Side-chain replacements in a nanobody against a Spo0A homolog

The target is a stage 0 sporulation protein A homolog from unclassified Lachnospiraceae: MSRTGKKVMVVDDMPTILEEAKTAIGDRYDFEGAESGGEAIEKARSMRPDIIFIDMHMPDMNGITCMQAIHRIPHMENVPILITMNDVSVITKARAYDHGAIDFLQKPFIMENMFRKIDMHLKLAEVGYLYR

The starting nanobody, numbered sequentially along its chain: QVQLQESGGGLVQAGGSLRLSCAASGRTFDLDIMGWFRQAPGKEREFVAAVFVITGRTYNADSVKGRFTISRDNAKNTVSLQMNSLKPEDTAVYYCAADNIEYFRGERFQYWGQGTQVTVSS

The predicted pose of the binder on its target:
Amino acid sequence: MSRTGKKVMVVDDMPTILEEAKTAIGDRYDFEGAESGGEAIEKARSMRPDIIFIDMHMPDMNGITCMQAIHRIPHMENVPILITMNDVSVITKARAYDHGAIDFLQKPFIMENMFRKIDMHLKLAEVGYLYR
Amino acid sequence: QVQLQESGGGLVQAGGSLRLSCAASGRTFDLDIMGWFRQAPGKEREFVAAVFVITGRTYNADSVKGRFTISRDNAKNTVSLQMNSLKPEDTAVYYCAADNIEYFRGERFQYWGQGTQVTVSS
């Protein structure tokens, strides 16, 4: 049980990245990892995370496709999803925004930056902010 | 497959204008983005401008913002780049490119034209 009661899901096909995120999050949030887009979609149906970070490049699907699938799940239409990637070019961000992304986090993770993103987007969701 | 054919390149004086065109043919229905990249001799290829097929939104690289305008003719699967206030630094081979979001490899788009030379003299 986390101190906030908020659930963070991280989706990345590299287990070491999931282990590092889990360790750094500690008891601040409830952590759930997924190693593929398909696993992430299944977990989003059952556990309803409050915020999701999705790697852009996974073997089974890209992060934008995964994000769109999750947003089609009932009750998950407005969950904040951030795309994570190693190199964030301007056109890559613009294209992701055109497909519904709201924010990004550059890899490798600096965990203080991840926490800042989590705090900001959870607060926006609490006040009913609509990203559009 | 998708084929892209550029036209409209050439020699122009600094301060002048050119209009590039790109015609897309083949199985184009899955494309989500079309745009232009350029490569000067000895430099890496760089993004110039793009139009998102579904929304019609456009985006320009900062280096050409306010000077270049991308547009798309919905009926003909063509994309044009109007280049105004040209500078010698704009000299490059300009490539039309298109991509499908399911292919997505960042700036490595799936389909590329052969390129058209733009030369801006001082």

All structures and effects on binding described here are computed predictions, not measurements.

The first candidate has glutamine in place of the binder's Ile33 and phenylalanine in place of Glu102, and the predicted call is weaker binding. Ile33 rests against the target's Ile91 and Arg95, which the polar glutamine only grazes, while Phe102 finds no lasting partner. Lost hydrophobic contact is a plausible cause, though the two replacements cannot be separated. The starting nanobody remains the best design so far.

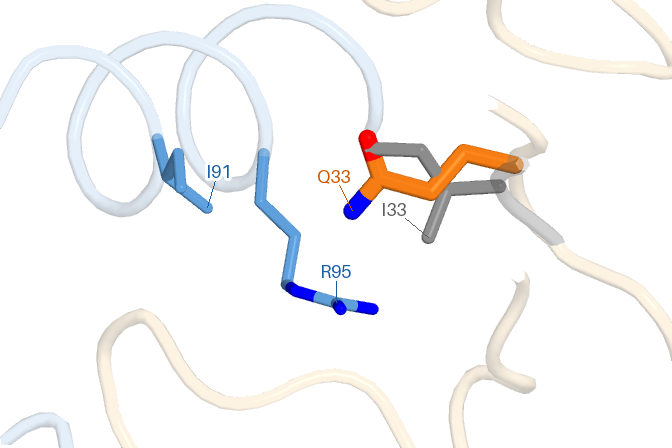
Glutamine in place of Ile33 near the target's Ile91 and Arg95, with the old side chain gray, the new one orange and target residues blue. Only one of the repeated predictions is pictured each time, with dashes for its possible hydrogen bonds; only those that persist from model to model count as bonds in the text.

With glutamine in place of Asp32, leucine in place of Phe52 and tyrosine in place of Phe104, predicted affinity falls steeply, and no reliable complex emerges. The candidate gives up Asp32's salt bridge to the target's Arg95, shrinks the side chain lying across target Ile91, Ala94, Arg95 and Asp98, and adds a hydroxyl to the ring beside target Met56 and Thr92. Any of these could be responsible, and none is kept.

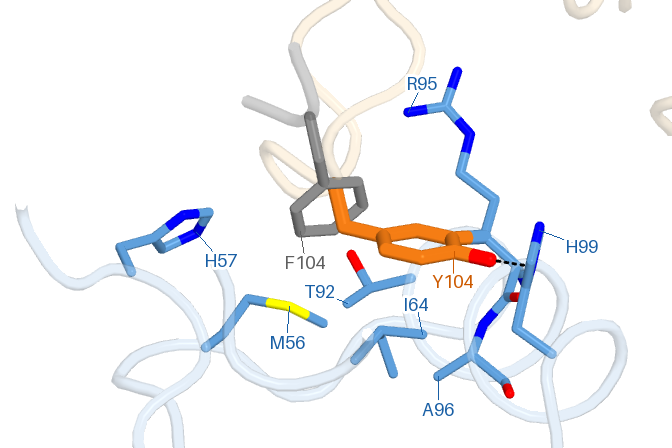
Tyrosine in place of Phe104, with target residues including Met56, Thr92 and Arg95.

When valine stands in place of Ile101, aspartate in place of Glu102 and serine in place of Arg105, the modelled interaction suffers greatly. Of these residues in the binder's CDR3 loop, only Ile101 is well engaged, meeting the target's Asn62, Arg95 and His99. The candidate cannot be placed with confidence, so contacts do not identify the cause, and it is dropped.

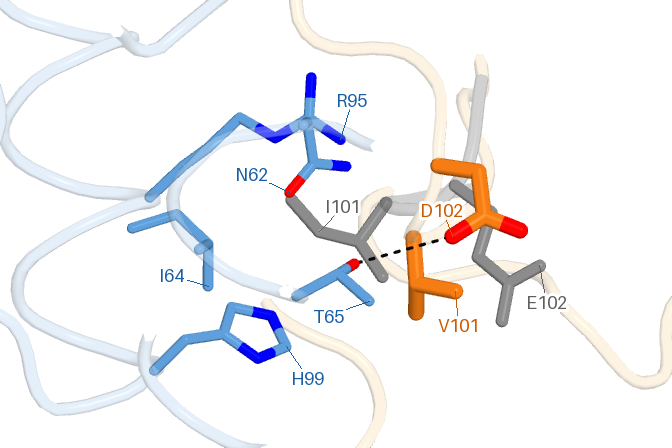
Valine in place of Ile101 and aspartate in place of Glu102, with target residues including Asn62, Arg95 and His99.

In silico, isoleucine in place of Ala50 together with lysine in place of Glu107 should hardly alter affinity. The larger Ile50 reaches the target's Ile91, but the binder's Ile33 loses that contact, as does position 107. Gains and losses may simply cancel, and the starting design stays.

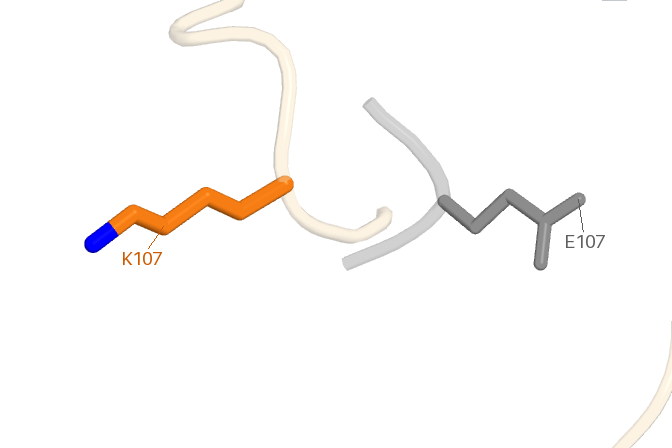
Lysine in place of Glu107, with the old binder laid onto the new pose and no target residue near enough to draw.

For leucine alone in place of Ala50, the computed call is no real difference. Again the longer side chain meets the target's Ile91 while the binder's Ile33 loses it. Added bulk here seems to redistribute contact around an already covered residue, and the replacement is not retained.

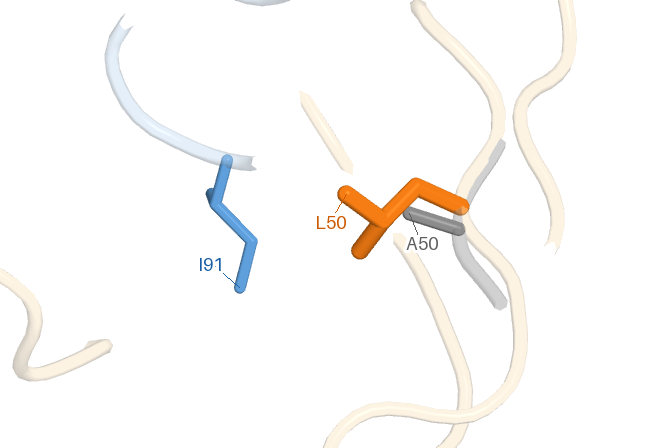
Leucine in place of Ala50 beside the target's Ile91.

For the candidate with only valine in place of Ile101, predicted affinity stays level. Valine preserves the backbone hydrogen bond to the target's Asn62 and the contact with His99, while trading Arg95 for Ile64. It is not carried forward, but its neutrality suggests that the earlier triple replacement suffered from the changes at 102 or 105, or from the combination.

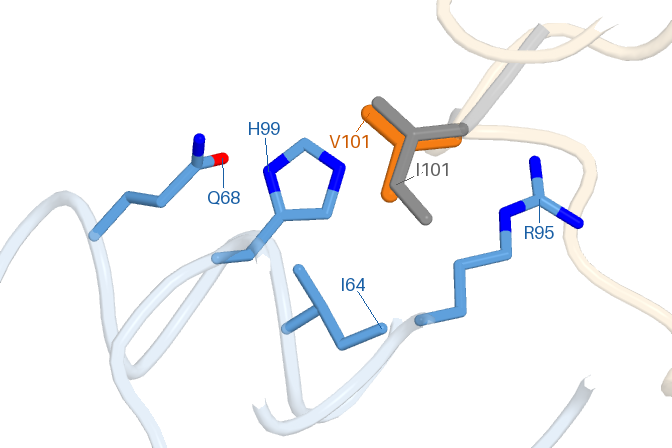
Valine in place of Ile101, with the target's Ile64, Gln68, Arg95 and His99.

With phenylalanine in place of Tyr59, the modelled interaction benefits. This CDR2 ring lies against Val90 and Ala94 on a target helix, and without its hydroxyl it also engages Ile91. These side chains offer a hydroxyl no hydrogen bond, which probably favors the purely nonpolar ring. This candidate becomes the best design so far.

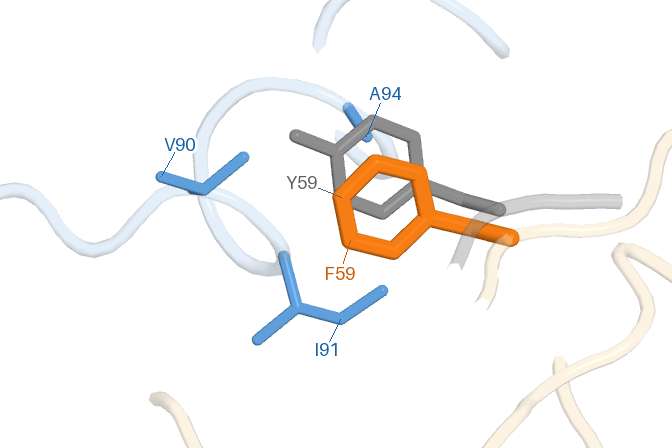
Phenylalanine in place of Tyr59, with the target's Val90, Ile91 and Ala94.

Leucine in place of Asp99 should, by computation, lower affinity sharply. The binder's Asp99 lies against the target's Arg95 and forms a salt bridge with it, and the leucine candidate has no dependable binding geometry. Leucine cannot balance the arginine's charge, the likely reason for the loss. Asp99 stays.

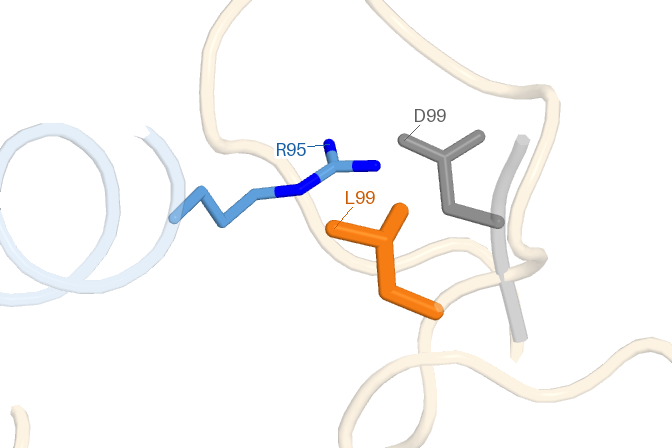
Leucine in place of Asp99 near the target's Arg95.

Leucine in place of Phe59 draws a predicted call of no appreciable change. It keeps contact with the target's Val90 and Ile91 but lets go of Ala94. The patch appears to accept aliphatic and aromatic hydrophobes alike, and the best design so far retains Phe59.

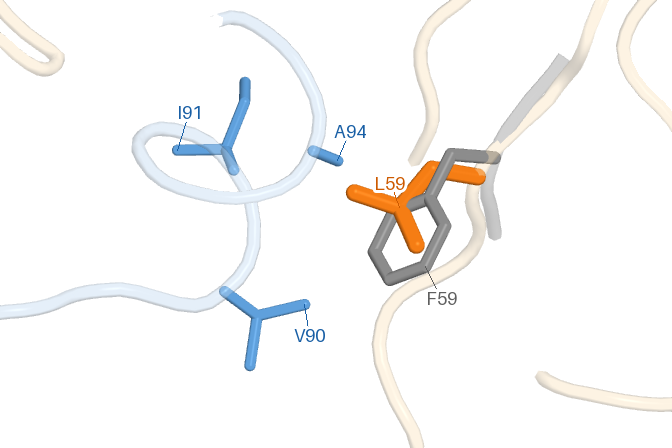
Leucine in place of Phe59, with the target's Val90, Ile91 and Ala94.

For the candidate with histidine in place of Thr55, threonine in place of Asn100 and leucine in place of Arg105, expected affinity drops a long way. His55 hydrogen-bonds to the target's Asp98 as threonine does, Thr100 makes a backbone hydrogen bond to target Arg95, and Leu105 brushes target His57. Nothing in these contacts explains the decline, and the set is discarded.

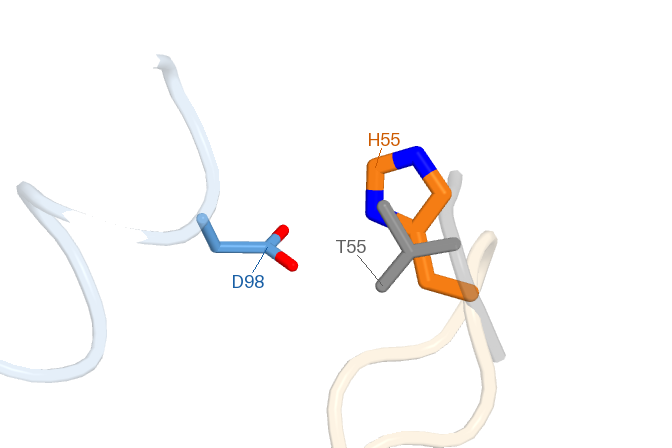
Histidine in place of Thr55 beside the target's Asp98.

The predicted interaction gains from histidine in place of Thr55 paired with leucine in place of Ile101. His55 now hydrogen-bonds to both the side chain and the backbone of the target's Asp98. Leu101 keeps the backbone bond to target Asn62 and the contact with His99, and also reaches the nonpolar Ile64. Either could help, and both enter the best design so far.

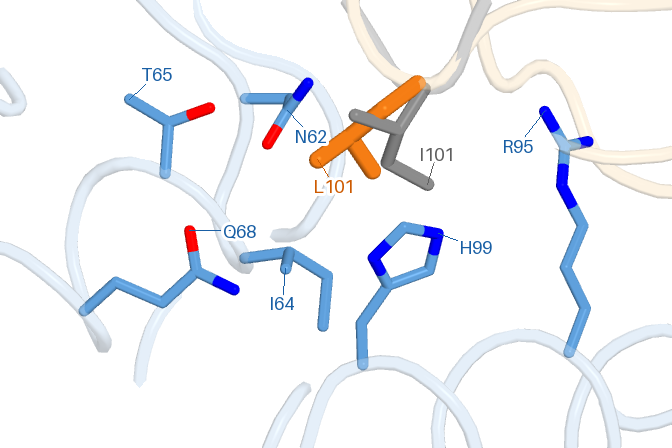
Leucine in place of Ile101, with target residues including Asn62, Ile64 and His99.

In silico, tyrosine in place of Asp99 with serine in place of Arg105 should reduce affinity greatly, and no trustworthy arrangement is found. Arg105 only skims the target's His57, whereas Asp99 supplies a salt bridge to target Arg95. Losing that charge fits the leucine result at 99, although Ser105 may contribute. Neither is adopted.

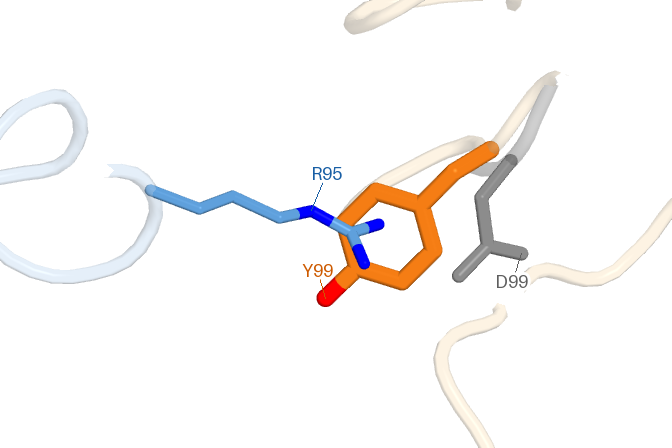
Tyrosine in place of Asp99 near the target's Arg95, with the variant laid onto the earlier design's pose.

Tyrosine in place of Ile54, asparagine in place of His55 and asparagine in place of Leu101 bring a computed call of much weaker binding. The candidate alters the residue bonded to the target's Asp98, puts a polar amide where leucine meets target Ile64 and His99, and adds bulk near His99. Without a credible model of the complex, blame cannot be apportioned, and all three are rejected.

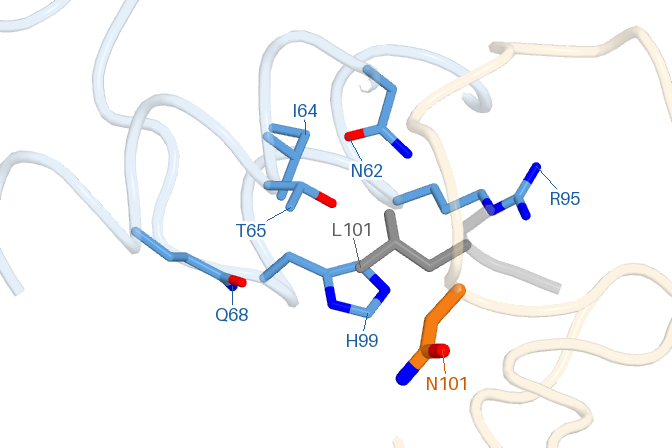
Asparagine in place of Leu101, laid onto the earlier design's pose, with target residues including Asn62, Ile64 and His99.

With proline in place of Arg57 and tyrosine in place of Phe59, predicted affinity falls markedly. The nanobody adopts another pose, with Pro57 against the target's Asp103 and Tyr59 among its His121, Leu124 and Tyr129. Proline cannot make arginine's salt bridge to target Asp98 and may distort CDR2, while tyrosine restores a hydroxyl already disfavored. The best design so far is unchanged.

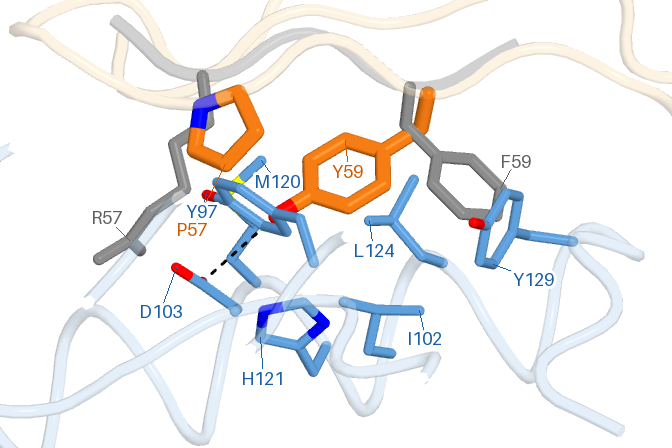
Tyrosine in place of Phe59 and proline in place of Arg57, with the old binder laid onto the new pose and target residues including Asp103, His121, Leu124 and Tyr129.

The modelled interaction improves with leucine in place of Phe59, threonine in place of Asn100 and tryptophan in place of Phe104. Leu59 covers the target's Val90 and Ile91, Thr100 keeps the backbone bond to Arg95, and Trp104 meets the same Met56, Thr92, Arg95 and Ala96 as phenylalanine, perhaps filling the space more fully. The binder's Ile54 also engages target Asp98 and His99, while Arg57 loses its salt bridge. Leu59 alone is neutral in an earlier design, but no replacement can be credited individually. All three join the best design so far.

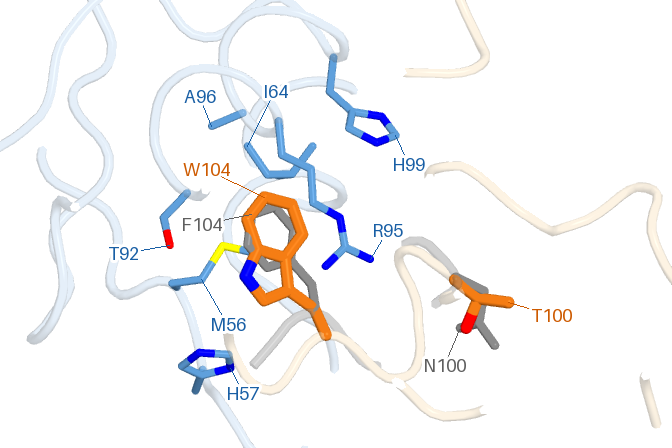
Tryptophan in place of Phe104 and threonine in place of Asn100, with target residues including Met56, Thr92, Arg95 and Ala96.

By calculation, glutamate in place of Asp99 should weaken binding greatly. The salt bridge to the target's Arg95 survives, but the close packing against it is lost, as are the contacts of the binder's Ile54 with target Asp98 and His99. Charge alone seems insufficient, and the extra methylene may shift the fit. Aspartate is retained.

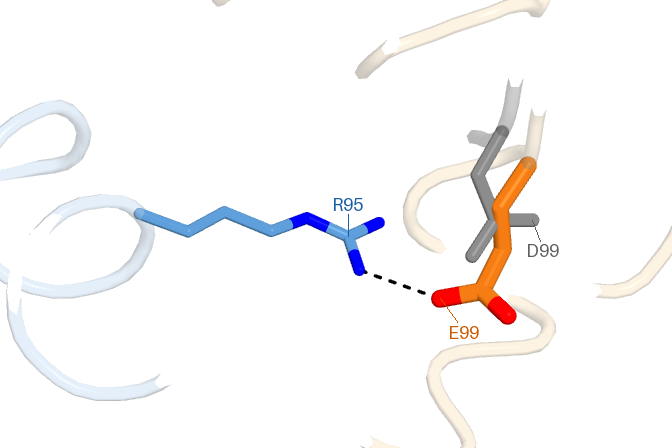
Glutamate in place of Asp99 beside the target's Arg95.

For leucine in place of Phe52, isoleucine in place of His55 and tryptophan in place of Phe109, the predicted call is far weaker binding, with no convincing docked structure. Phe52's ring along the target helix is gone, isoleucine cannot make histidine's side-chain bonds to target Asp98, and a marginal contact at 109 grows bulkier. Both candidates with Leu52 fare badly, though neither isolates it. These replacements are set aside.

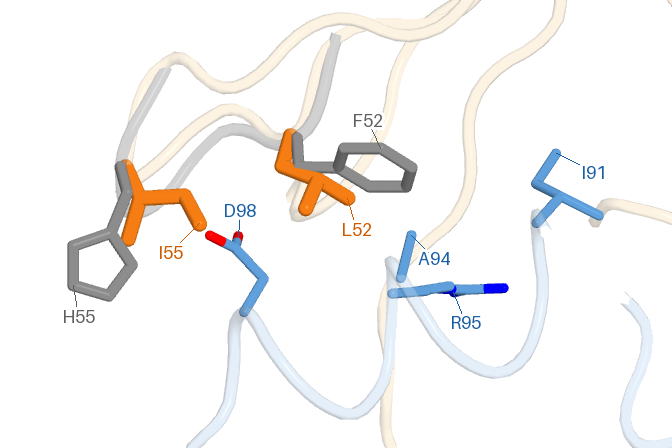
Leucine in place of Phe52 and isoleucine in place of His55, laid onto the earlier design's pose, with the target's Ile91, Ala94, Arg95 and Asp98.

For the candidate with arginine in place of Leu59 and asparagine in place of Asp99, computed affinity declines steeply. Arg59 brings a charge to a nonpolar patch, keeping the target's Val90 but losing Ile91, and neutral Asn99 scarcely reaches target Arg95. New polar contacts elsewhere apparently fail to compensate, and neither replacement is kept.

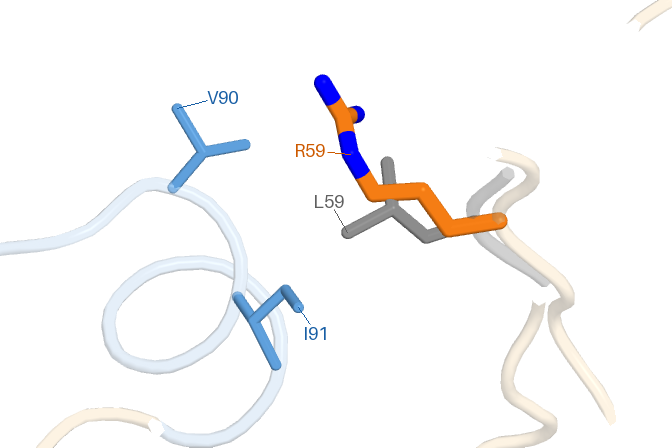
Arginine in place of Leu59, with the target's Val90 and Ile91.

The best design overall carries His55, Leu59, Thr100, Leu101 and Trp104. Its interface is modelled with confidence, and it is predicted to bind far better than the starting nanobody.

Its sequence is: QVQLQESGGGLVQAGGSLRLSCAASGRTFDLDIMGWFRQAPGKEREFVAAVFVIHGRTLNADSVKGRFTISRDNAKNTVSLQMNSLKPEDTAVYYCAADTLEYWRGERFQYWGQGTQVTVSS

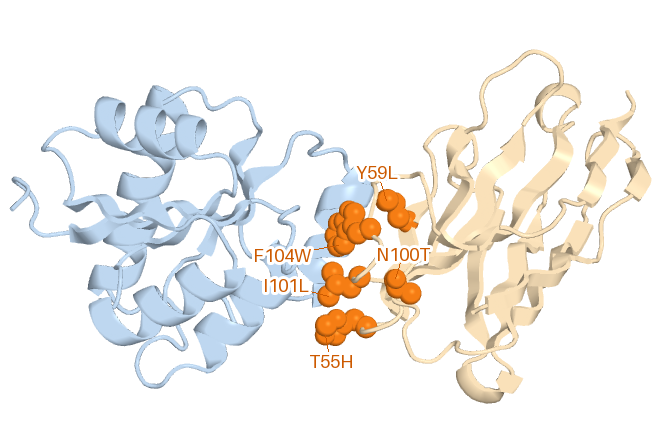
The whole final complex, with the target pale blue, the binder pale orange and side chains that differ from the start as orange spheres.

The predictions favor a binder built around the target's helical stretch from Val90 to His99. Target Arg95 pairs with the binder's Asp32 and Asp99, and position 99 appears to need both the charge and the short reach of aspartate. Target Val90 and Ile91 favor nonpolar cover, with phenylalanine or leucine at binder position 59, and Ile33, Phe47 and Phe52 around Ile91. The favored designs also offer a hydrogen-bonding histidine at 55 to target Asp98, an aliphatic side chain at 101 to target Ile64 and His99, and a large aromatic at 104 to target Met56, Thr92 and Ala96, though these preferences rest mostly on combined replacements.

The predictions argue against replacing Asp99, bringing polar groups to the hydrophobic contacts or, less certainly, shrinking Phe52 or putting proline at 57. Extra bulk at 50 offers no evident gain. Binder Arg105 deserves caution despite its scant contact, since every candidate that replaces it, always alongside other changes, is predicted to bind far worse.